Interviewer: The target is the Winkia "pyridoxamine 5'-phosphate oxidase putative domain-containing protein", possibly just one domain of it: MSIPVPFTSLAQVLKNYNSATLITLREGGFAKVMTVDPILKGGKILVANPRQSIKQNVAANNHVTLLWQPLQRHGWTLIVDGYGTIVADLLEIQMHSGMLHRPRAHGDGPAATVY

The starting binder is a nanobody, numbered sequentially along its chain: QVQLVESGGGLVQPGGRLRLSCAASGFTFSLLHMQWYRQSPGTERELVAAIDPESGNTDYGDSVKGRFTISRDNAKTTVYLEMNSLKPEDTATYYCSAFAEGVFYWGRGTQVTVSS

A model of the two together, with the target as the first chain:
Amino acid sequence: MSIPVPFTSLAQVLKNYNSATLITLREGGFAKVMTVDPILKGGKILVANPRQSIKQNVAANNHVTLLWQPLQRHGWTLIVDGYGTIVADLLEIQMHSGMLHRPRAHGDGPAATVY
Amino acid sequence: QVQLVESGGGLVQPGGRLRLSCAASGFTFSLLHMQWYRQSPGTERELVAAIDPESGNTDYGDSVKGRFTISRDNAKTTVYLEMNSLKPEDTATYYCSAFAEGVFYWGRGTQVTVSS
Repeated sequence: MSIPVPFTSLAQVLKNYNSATLITLREGGFAKVMTVDPILKGGKILVANPRQSIKQNVAANNHVTLLWQPLQRHGWTLIVDGYGTIVADLLEIQMHSGMLHRPRAHGDGPAATVY
Repeated sequence: QVQLVESGGGLVQPGGRLRLSCAASGFTFSLLHMQWYRQSPGTERELVAAIDPESGNTDYGDSVKGRFTISRDNAKTTVYLEMNSLKPEDTATYYCSAFAEGVFYWGRGTQVTVSS
């Protein structure tokens, strides 16, 4: 089950989450996966002080994914795909799409709230 | 481009029923994530129901679960909302929403009023 999330709803949705997982693409290989604490500012998602490997990945391929795991049993995973840009010591992410996702077997969990 | 046109709203008594329709035109309908949202004056818009493309899996807001049913007919490019056991609290403007390729599309809305 997937429920699209508008950017304007993201701040409210994120109140039910903690740290995110950032996924960036390595050339010719596995993705780079790491924990981050993004913030919302100026119509974008910001990740402070990205490592050099993240900067290299984003420069070569700007497609990034942020994933927040649910804090509640059978809750919704939040998945945000976006376009990354390195500006000074920030990774700025422009959201392309946001989705709440859970398998049908988790349908007994909490309802999604999207405004 | 996707166009969404809602119909079927109106005035009903508590305990009544309505069926909303949302006719869609544009891109490939079978790939659209389709939703119903509602908004009453002075409140934030809220998700009522959602239906997946292809699989047809559904989910509902807590306040409507068991009373409302979302469905889709891909041949008619139409999404439905069957509303049963209507309550005064269901009074709102109902919006059909579609999501494709990073873009939300919204209908103009249809009014549902539940009162004696």

Where do they meet?

Designer: The nanobody's CDR loops and framework lie along the target's N-terminal stretch, Met1 to Pro6, and reach target Trp76, Ser97, Met99, Arg102 and Arg104. Framework residues also cover the target's tail, Val114 and Tyr115. Every structure and outcome here comes from computational prediction, with nothing measured.

Interviewer: In the first round, is D52T/T58V expected to keep, gain or lose binding?

Designer: It is likely to lose a great deal, and no reliable complex emerges. In CDR2, Asp52 rests against target Met1 and hydrogen-bonds to the backbone of target Ser2, while Thr58 only grazes Met1. Losing that hydrogen bond is a plausible cause.

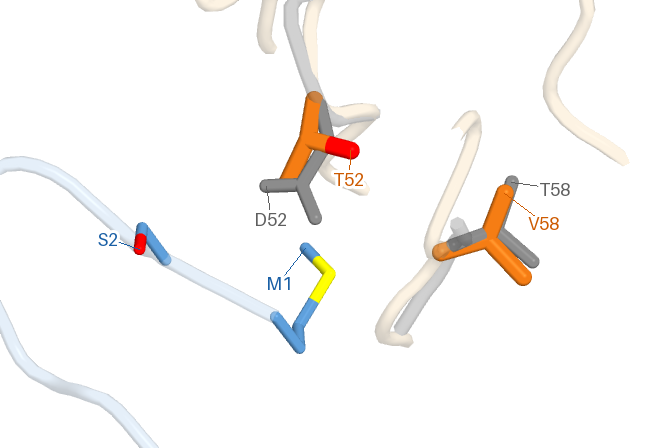
D52T/T58V overlaid on the earlier pose near target Met1 and Ser2, with old side chains gray, new ones orange and target residues blue. Here and below, any dashes link polar atoms that lie close in one sampled model; the text counts only contacts that most of the models share.

Interviewer: Would D59L/E101S loosen the grip?

Designer: Yes, sharply, and the model finds no convincing pose. CDR2's Asp59 touches target Met1 and Trp76 and forms a salt bridge with target Arg102, which leucine cannot do. CDR3's Glu101 only brushes target His96.

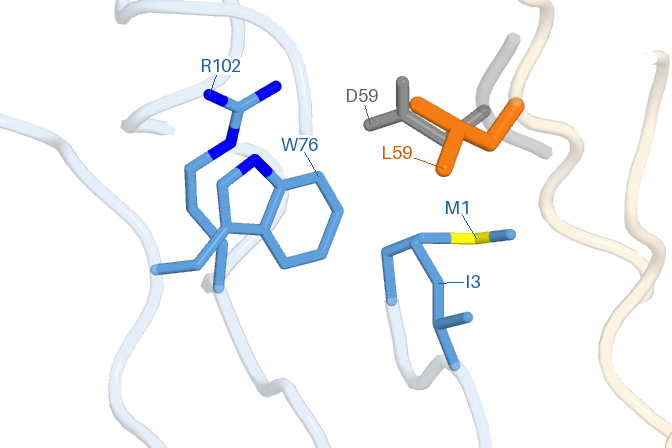
D59L beside target Met1, Ile3, Trp76 and Arg102.

Interviewer: Does H33Y/S55E make a weaker binder?

Designer: No, a stronger one by prediction, so it becomes the current lead. Tyr33 in CDR1 meets target Ser2, Pro4 and Met99 as histidine did, perhaps covering them better with its larger ring. CDR2 position 55, previously without steady contact, now hydrogen-bonds through its backbone to target Arg104, while Asp59 leaves target Met1. Either mutation could supply the gain.

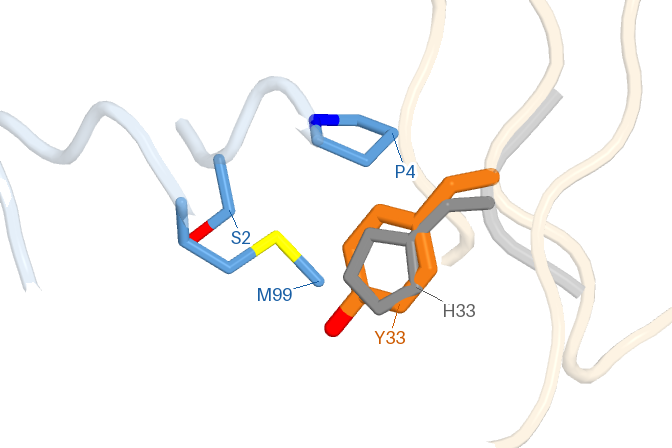
H33Y beside target Ser2, Pro4 and Met99.

Interviewer: Is A50S/G102D an improvement on the current lead?

Designer: No, it is a large predicted step backward, with no dependable pose. CDR2's Ala50 lies against target Ile3, a greasy neighbor for a hydroxyl. CDR3's Gly102 skims target His96 and Ser97, where aspartate adds bulk and charge. Either change might be unwelcome.

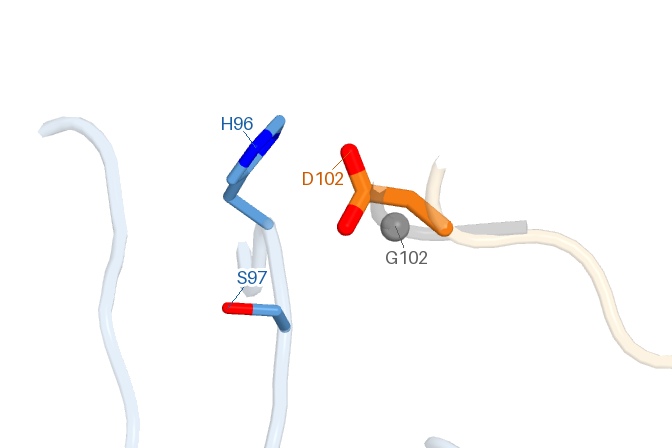
G102D beside target His96 and Ser97.

Interviewer: With N57D/G102P, would the binder hold on more firmly?

Designer: Yes, the model says so, and both mutations join the current lead. CDR2 position 57 keeps touching target Met1, and its hydrogen bond to target Arg104 becomes a salt bridge. Glu55 now pairs with that arginine too. Pro102 settles against target His96, and Glu101 gains a hydrogen bond to it, despite nearing the like-charged target Asp81. The binder's Phe99 leaves target Ser97. Charge pairing and a stiffer CDR3 may both help.

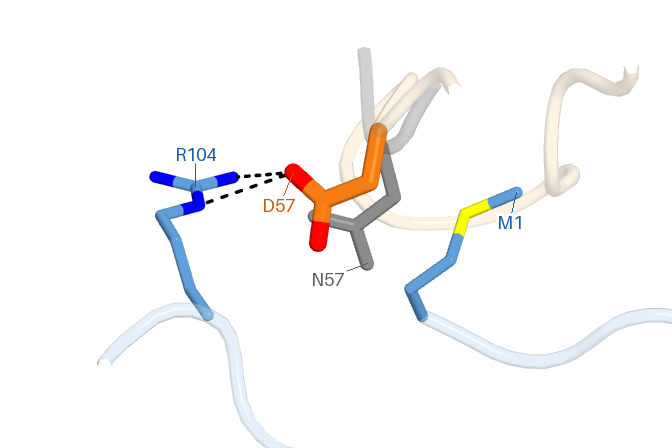
N57D beside target Met1 and Arg104.

Interviewer: Should Y33F/P102G keep, gain or lose binding?

Designer: It is expected to lose heavily. Phe33 retains tyrosine's contacts, but Gly102 only skims target His96 and Ser97, and Glu101 loses its hold on His96. That suggests proline organizes the loop, though the missing tyrosine hydroxyl could also matter.

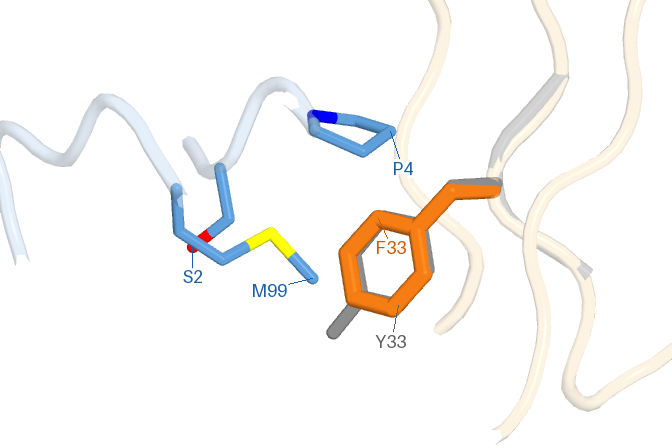
Y33F beside target Ser2, Pro4 and Met99.

Interviewer: Would the grip slacken with D52Y/E101L?

Designer: Yes, greatly in the model, which cannot place the binder with confidence. Tyrosine may crowd target Met1, where Asp52 sits. Leu101 removes the repulsion with target Asp81, but cannot make glutamate's hydrogen bond to target His96.

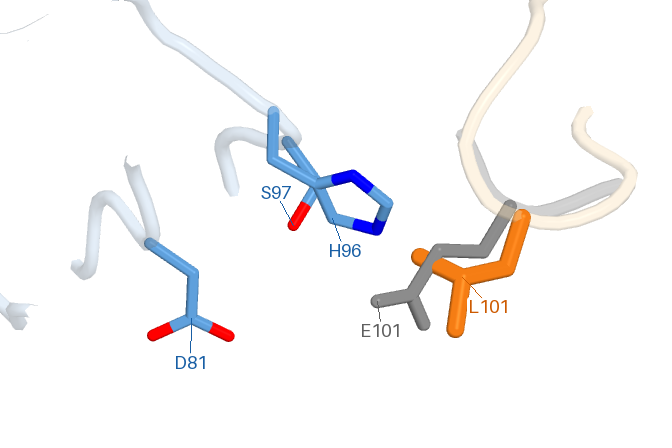
E101L overlaid on the earlier pose near target Asp81, His96 and Ser97.

Interviewer: Does A50M/D52F weaken binding?

Designer: Yes, it is predicted to be far weaker, with no trustworthy pose. Two small side chains facing target Ile3 and Met1 become bulky ones. Hydrophobic partners suit those residues in principle, but there may be no room.

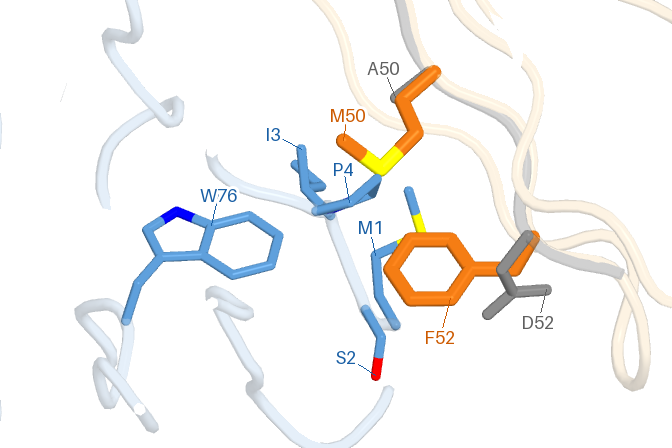
A50M/D52F overlaid on the earlier pose near target Met1, Ser2, Ile3, Pro4 and Trp76.

Interviewer: Does D59L/E101S improve things when applied to the current lead?

Designer: No, it is a major computed setback, though this time there is a pose. Leu59 touches target Ile3 and Trp76, giving up aspartate's salt bridge to target Arg102 and hydrogen bond to the target Ala112 backbone. Ser101 scarcely reaches target His96 and Ser97. Ala50 also leaves target Ile3, and framework Glu46 leaves target Tyr115. Added hydrophobic contact apparently cannot cover these losses.

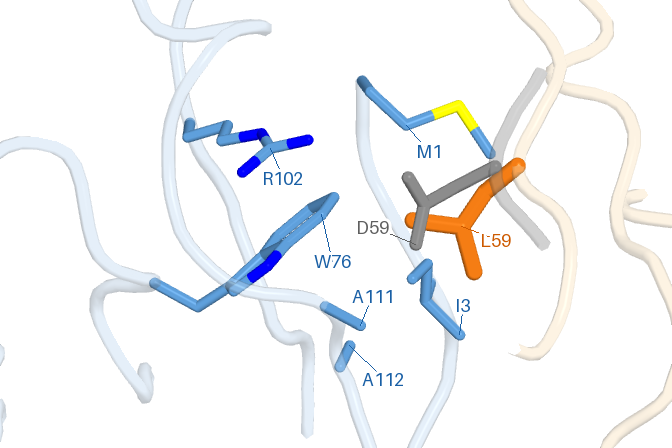
D59L beside target Met1, Ile3, Trp76, Arg102, Ala111 and Ala112.

Interviewer: Would Y33Q/D59L hold the target more firmly?

Designer: No, much less firmly by prediction, and the binder shifts. Gln33 trades target Pro4 and Met99 for Met1 and a hydrogen bond to the Ser2 backbone. Leu59 again lacks aspartate's polar links. New contacts form, including framework Leu47 with target Tyr115, but Gln35, Tyr37 and Glu46 lose target Pro4, Val114 and Tyr115 respectively. The ring at 33 may help keep the binder seated.

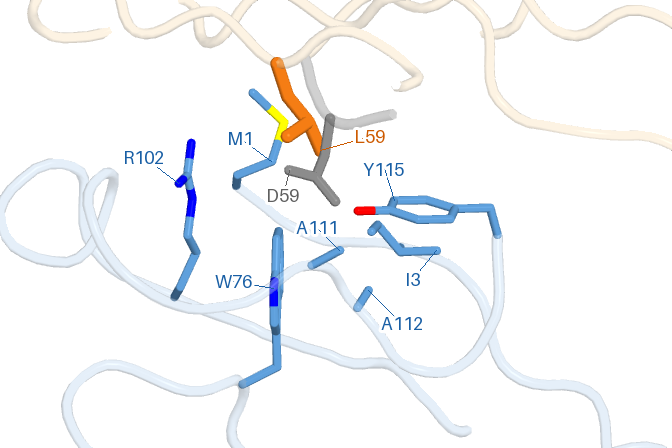
D59L beside target Met1, Ile3, Trp76, Arg102, Ala111, Ala112 and Tyr115.

Interviewer: What is expected of E55D/P102G: binding kept, gained or lost?

Designer: A large predicted loss, with no credible pose. The acid paired with target Arg104 gets shorter, and the proline against target His96 goes. Both variants that restore Gly102 fare badly, pointing toward proline without isolating it.

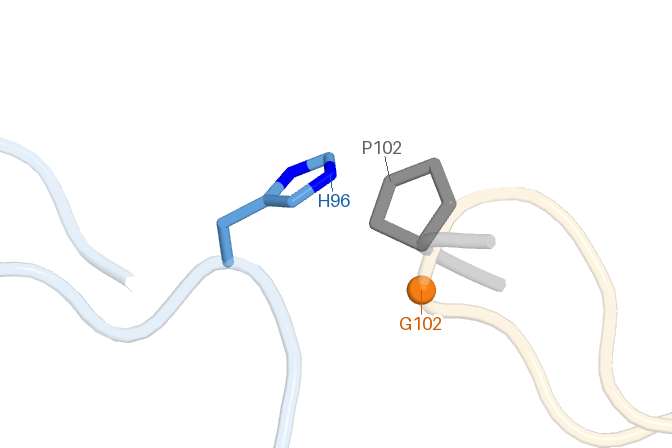
P102G beside target His96.

Interviewer: Would D52Y/F104Y lose grip?

Designer: Yes, the modelled grip loosens drastically and the pose is uncertain. CDR3's Phe104 lies on target Pro4, Val5 and Pro6, a nonpolar stretch that may not welcome a hydroxyl. But Tyr52 beside target Met1 could account for the result alone.

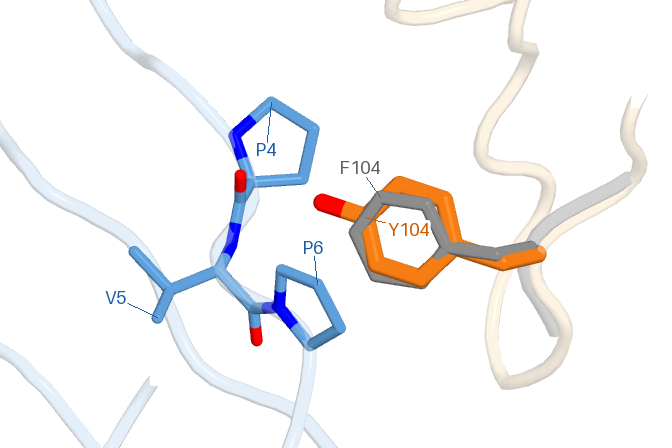
F104Y overlaid on the earlier pose near target Pro4, Val5 and Pro6.

Interviewer: Is Y33H/D59S a weaker binder?

Designer: No, predicted binding is about unchanged, and the current lead stays. His33 keeps target Ser2, Pro4 and Met99. Ser59 touches target Met1 and Trp76 without the links to Arg102 and Ala112. So that salt bridge seems dispensable here, and leucine's trouble may involve its bulk or its accompanying mutations.

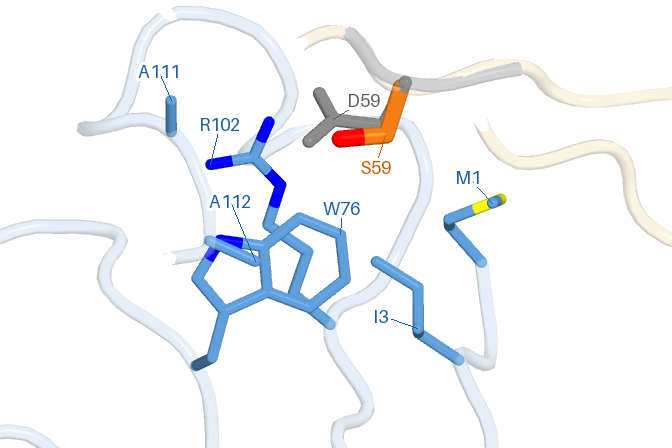
D59S beside target Met1, Ile3, Trp76, Arg102, Ala111 and Ala112.

Interviewer: Is L31E/E55S an improvement?

Designer: Yes, a predicted improvement, and it becomes the current lead. CDR1 position 31 has no steady target contact before or after, and returning to Ser55 removes a salt bridge with target Arg104. Asp59 does pick up target Met1 and Ile3, but the contacts don't really explain the gain.

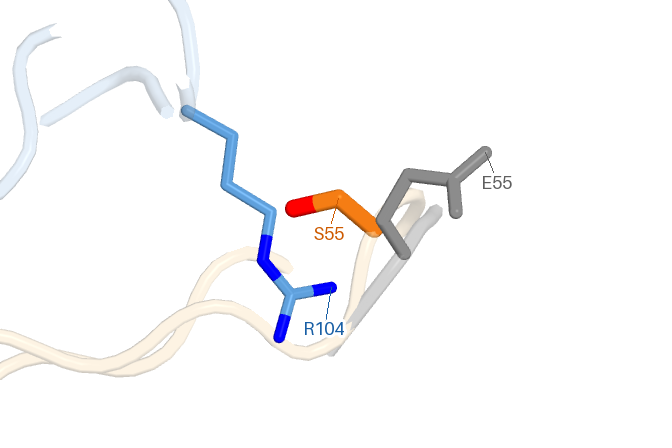
E55S beside target Arg104.

Interviewer: Would A50V/D52I give a firmer hold?

Designer: No, the computed hold is far weaker. Val50 still meets target Ile3 and Ile52 meets target Met1, but Asp52's hydrogen bond to the target Ser2 backbone disappears. Although Glu101 gains one to target Ser97, Tyr37 leaves target Val114 and Asp59 leaves Ile3. Branched side chains may disturb a close fit.

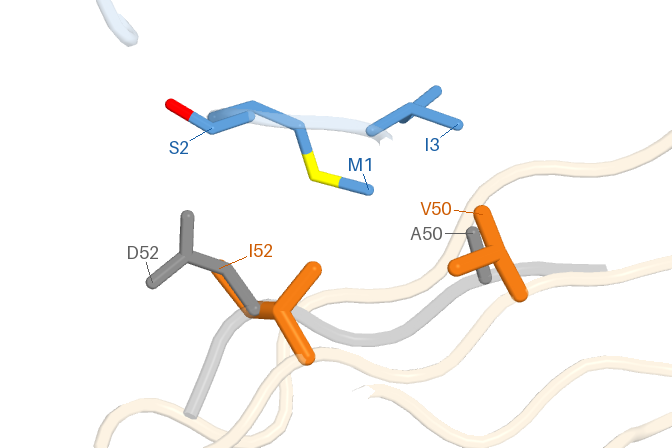
A50V/D52I beside target Met1, Ser2 and Ile3.

Interviewer: Is D52V/F104W likely to keep, gain or lose binding?

Designer: It is likely to lose a lot. Trp104 covers the same target Pro4, Val5 and Pro6, while Val52 touches target Met1 and Ser2 without the hydrogen bond. Tyr33 loses target Ser2, Asp57 loses Met1, and Asp59 loses its bond to target Ala112. Either mutation might be unsettling the neighbors.

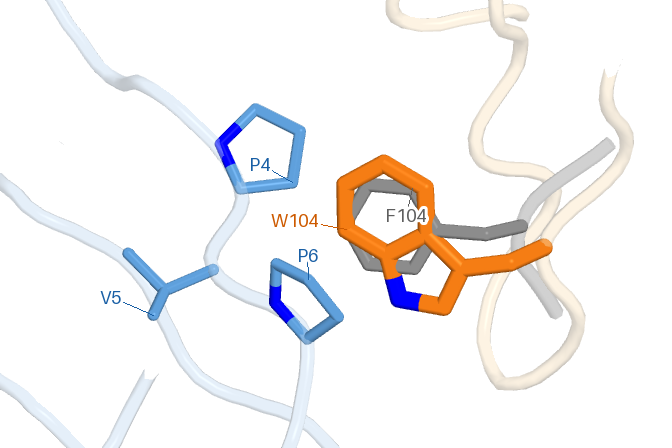
F104W beside target Pro4, Val5 and Pro6.

Interviewer: Would the grip loosen with D52N/F104L?

Designer: Yes, severely in the prediction, with no reliable placement. Asparagine keeps aspartate's size beside target Met1 and Ser2 but drops its charge. Leucine removes the flat ring lying on target Pro4, Val5 and Pro6. Both look conservative, yet together they are poorly tolerated.

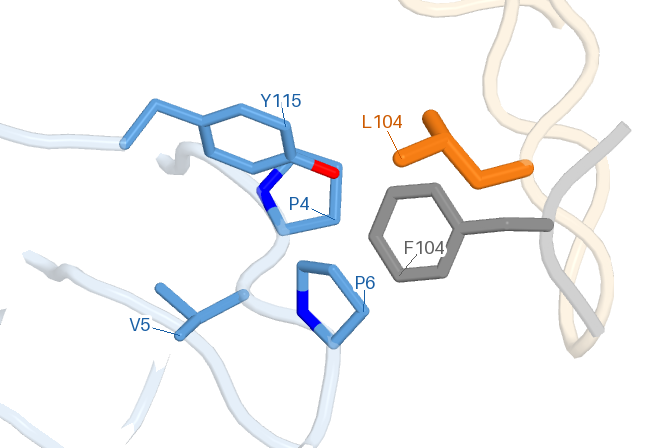
F104L beside target Pro4, Val5, Pro6 and Tyr115.

Interviewer: Does A50L/F104V make binding weaker?

Designer: Yes, much weaker as modelled, and no clear pose forms. Leu50 may crowd target Ile3, while Val104 probably covers too little of target Pro4, Val5 and Pro6. Staying hydrophobic seems insufficient when the shapes change.

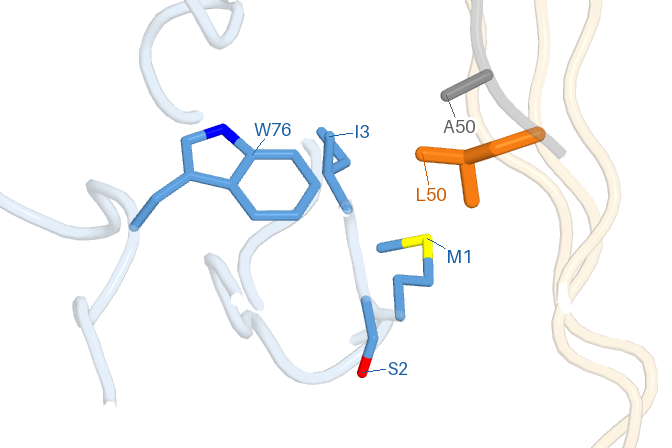
A50L beside target Met1, Ser2, Ile3 and Trp76.

Interviewer: Does Y33L/D59Y improve on the current lead?

Designer: No, it is a big predicted step back. Leu33 keeps tyrosine's partners, and Tyr59 preserves the hydrogen bond to target Ala112 while losing the salt bridge to target Arg102. Glu101 gains a bond to target Ser97, but the framework's hold frays: Tyr37 leaves target Val114, Glu46 leaves target Tyr115, and Leu47 loses its backbone hydrogen bond to Val114. Bulk at 59 may displace the tail.

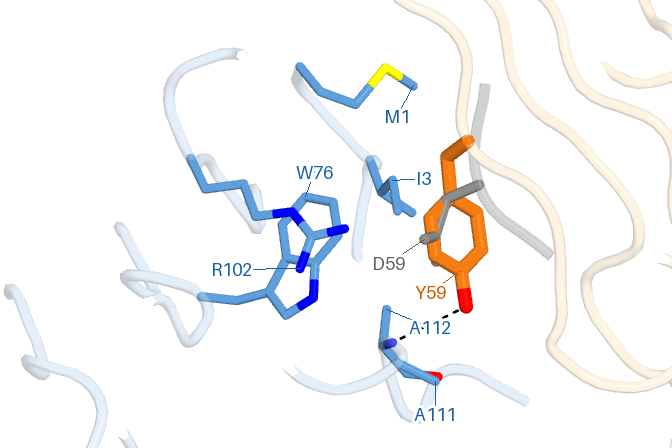
D59Y beside target Met1, Ile3, Trp76, Arg102, Ala111 and Ala112.

Interviewer: Which design comes out best overall?

Designer: The one carrying L31E/H33Y/N57D/G102P, with position 55 back at serine. Its predicted binding is far better than the start's, and its interface is modelled with confidence: QVQLVESGGGLVQPGGRLRLSCAASGFTFSELYMQWYRQSPGTERELVAAIDPESGDTDYGDSVKGRFTISRDNAKTTVYLEMNSLKPEDTATYYCSAFAEPVFYWGRGTQVTVSS

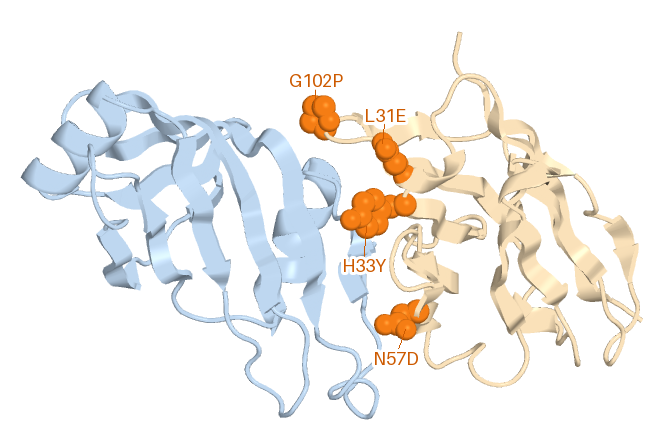
The whole final complex, with the target pale blue, the binder pale orange and side chains that differ from the start as orange spheres.

Interviewer: What does this target want from a binder?

Designer: Since the mutations come in pairs, preferences at single positions are inferences. The predictions favor a close fit along the target's N-terminus: tiny Ala50 against Ile3, Asp52 at Met1 and the Ser2 backbone, tyrosine or histidine at 33 over Pro4 and Met99, and Phe104 along Pro4 to Pro6.

Around that core, they favor Asp57 facing target Arg104, a small polar residue such as aspartate or serine at 59, and Glu101 with Pro102 against target His96. Position 55 needs no salt bridge. Framework Tyr37, Glu44, Glu46 and Leu47 should stay on the target's tail.

They argue against enlarging Ala50, replacing Asp52 or Phe104, putting bulky hydrophobic residues at 59, or returning 102 to glycine.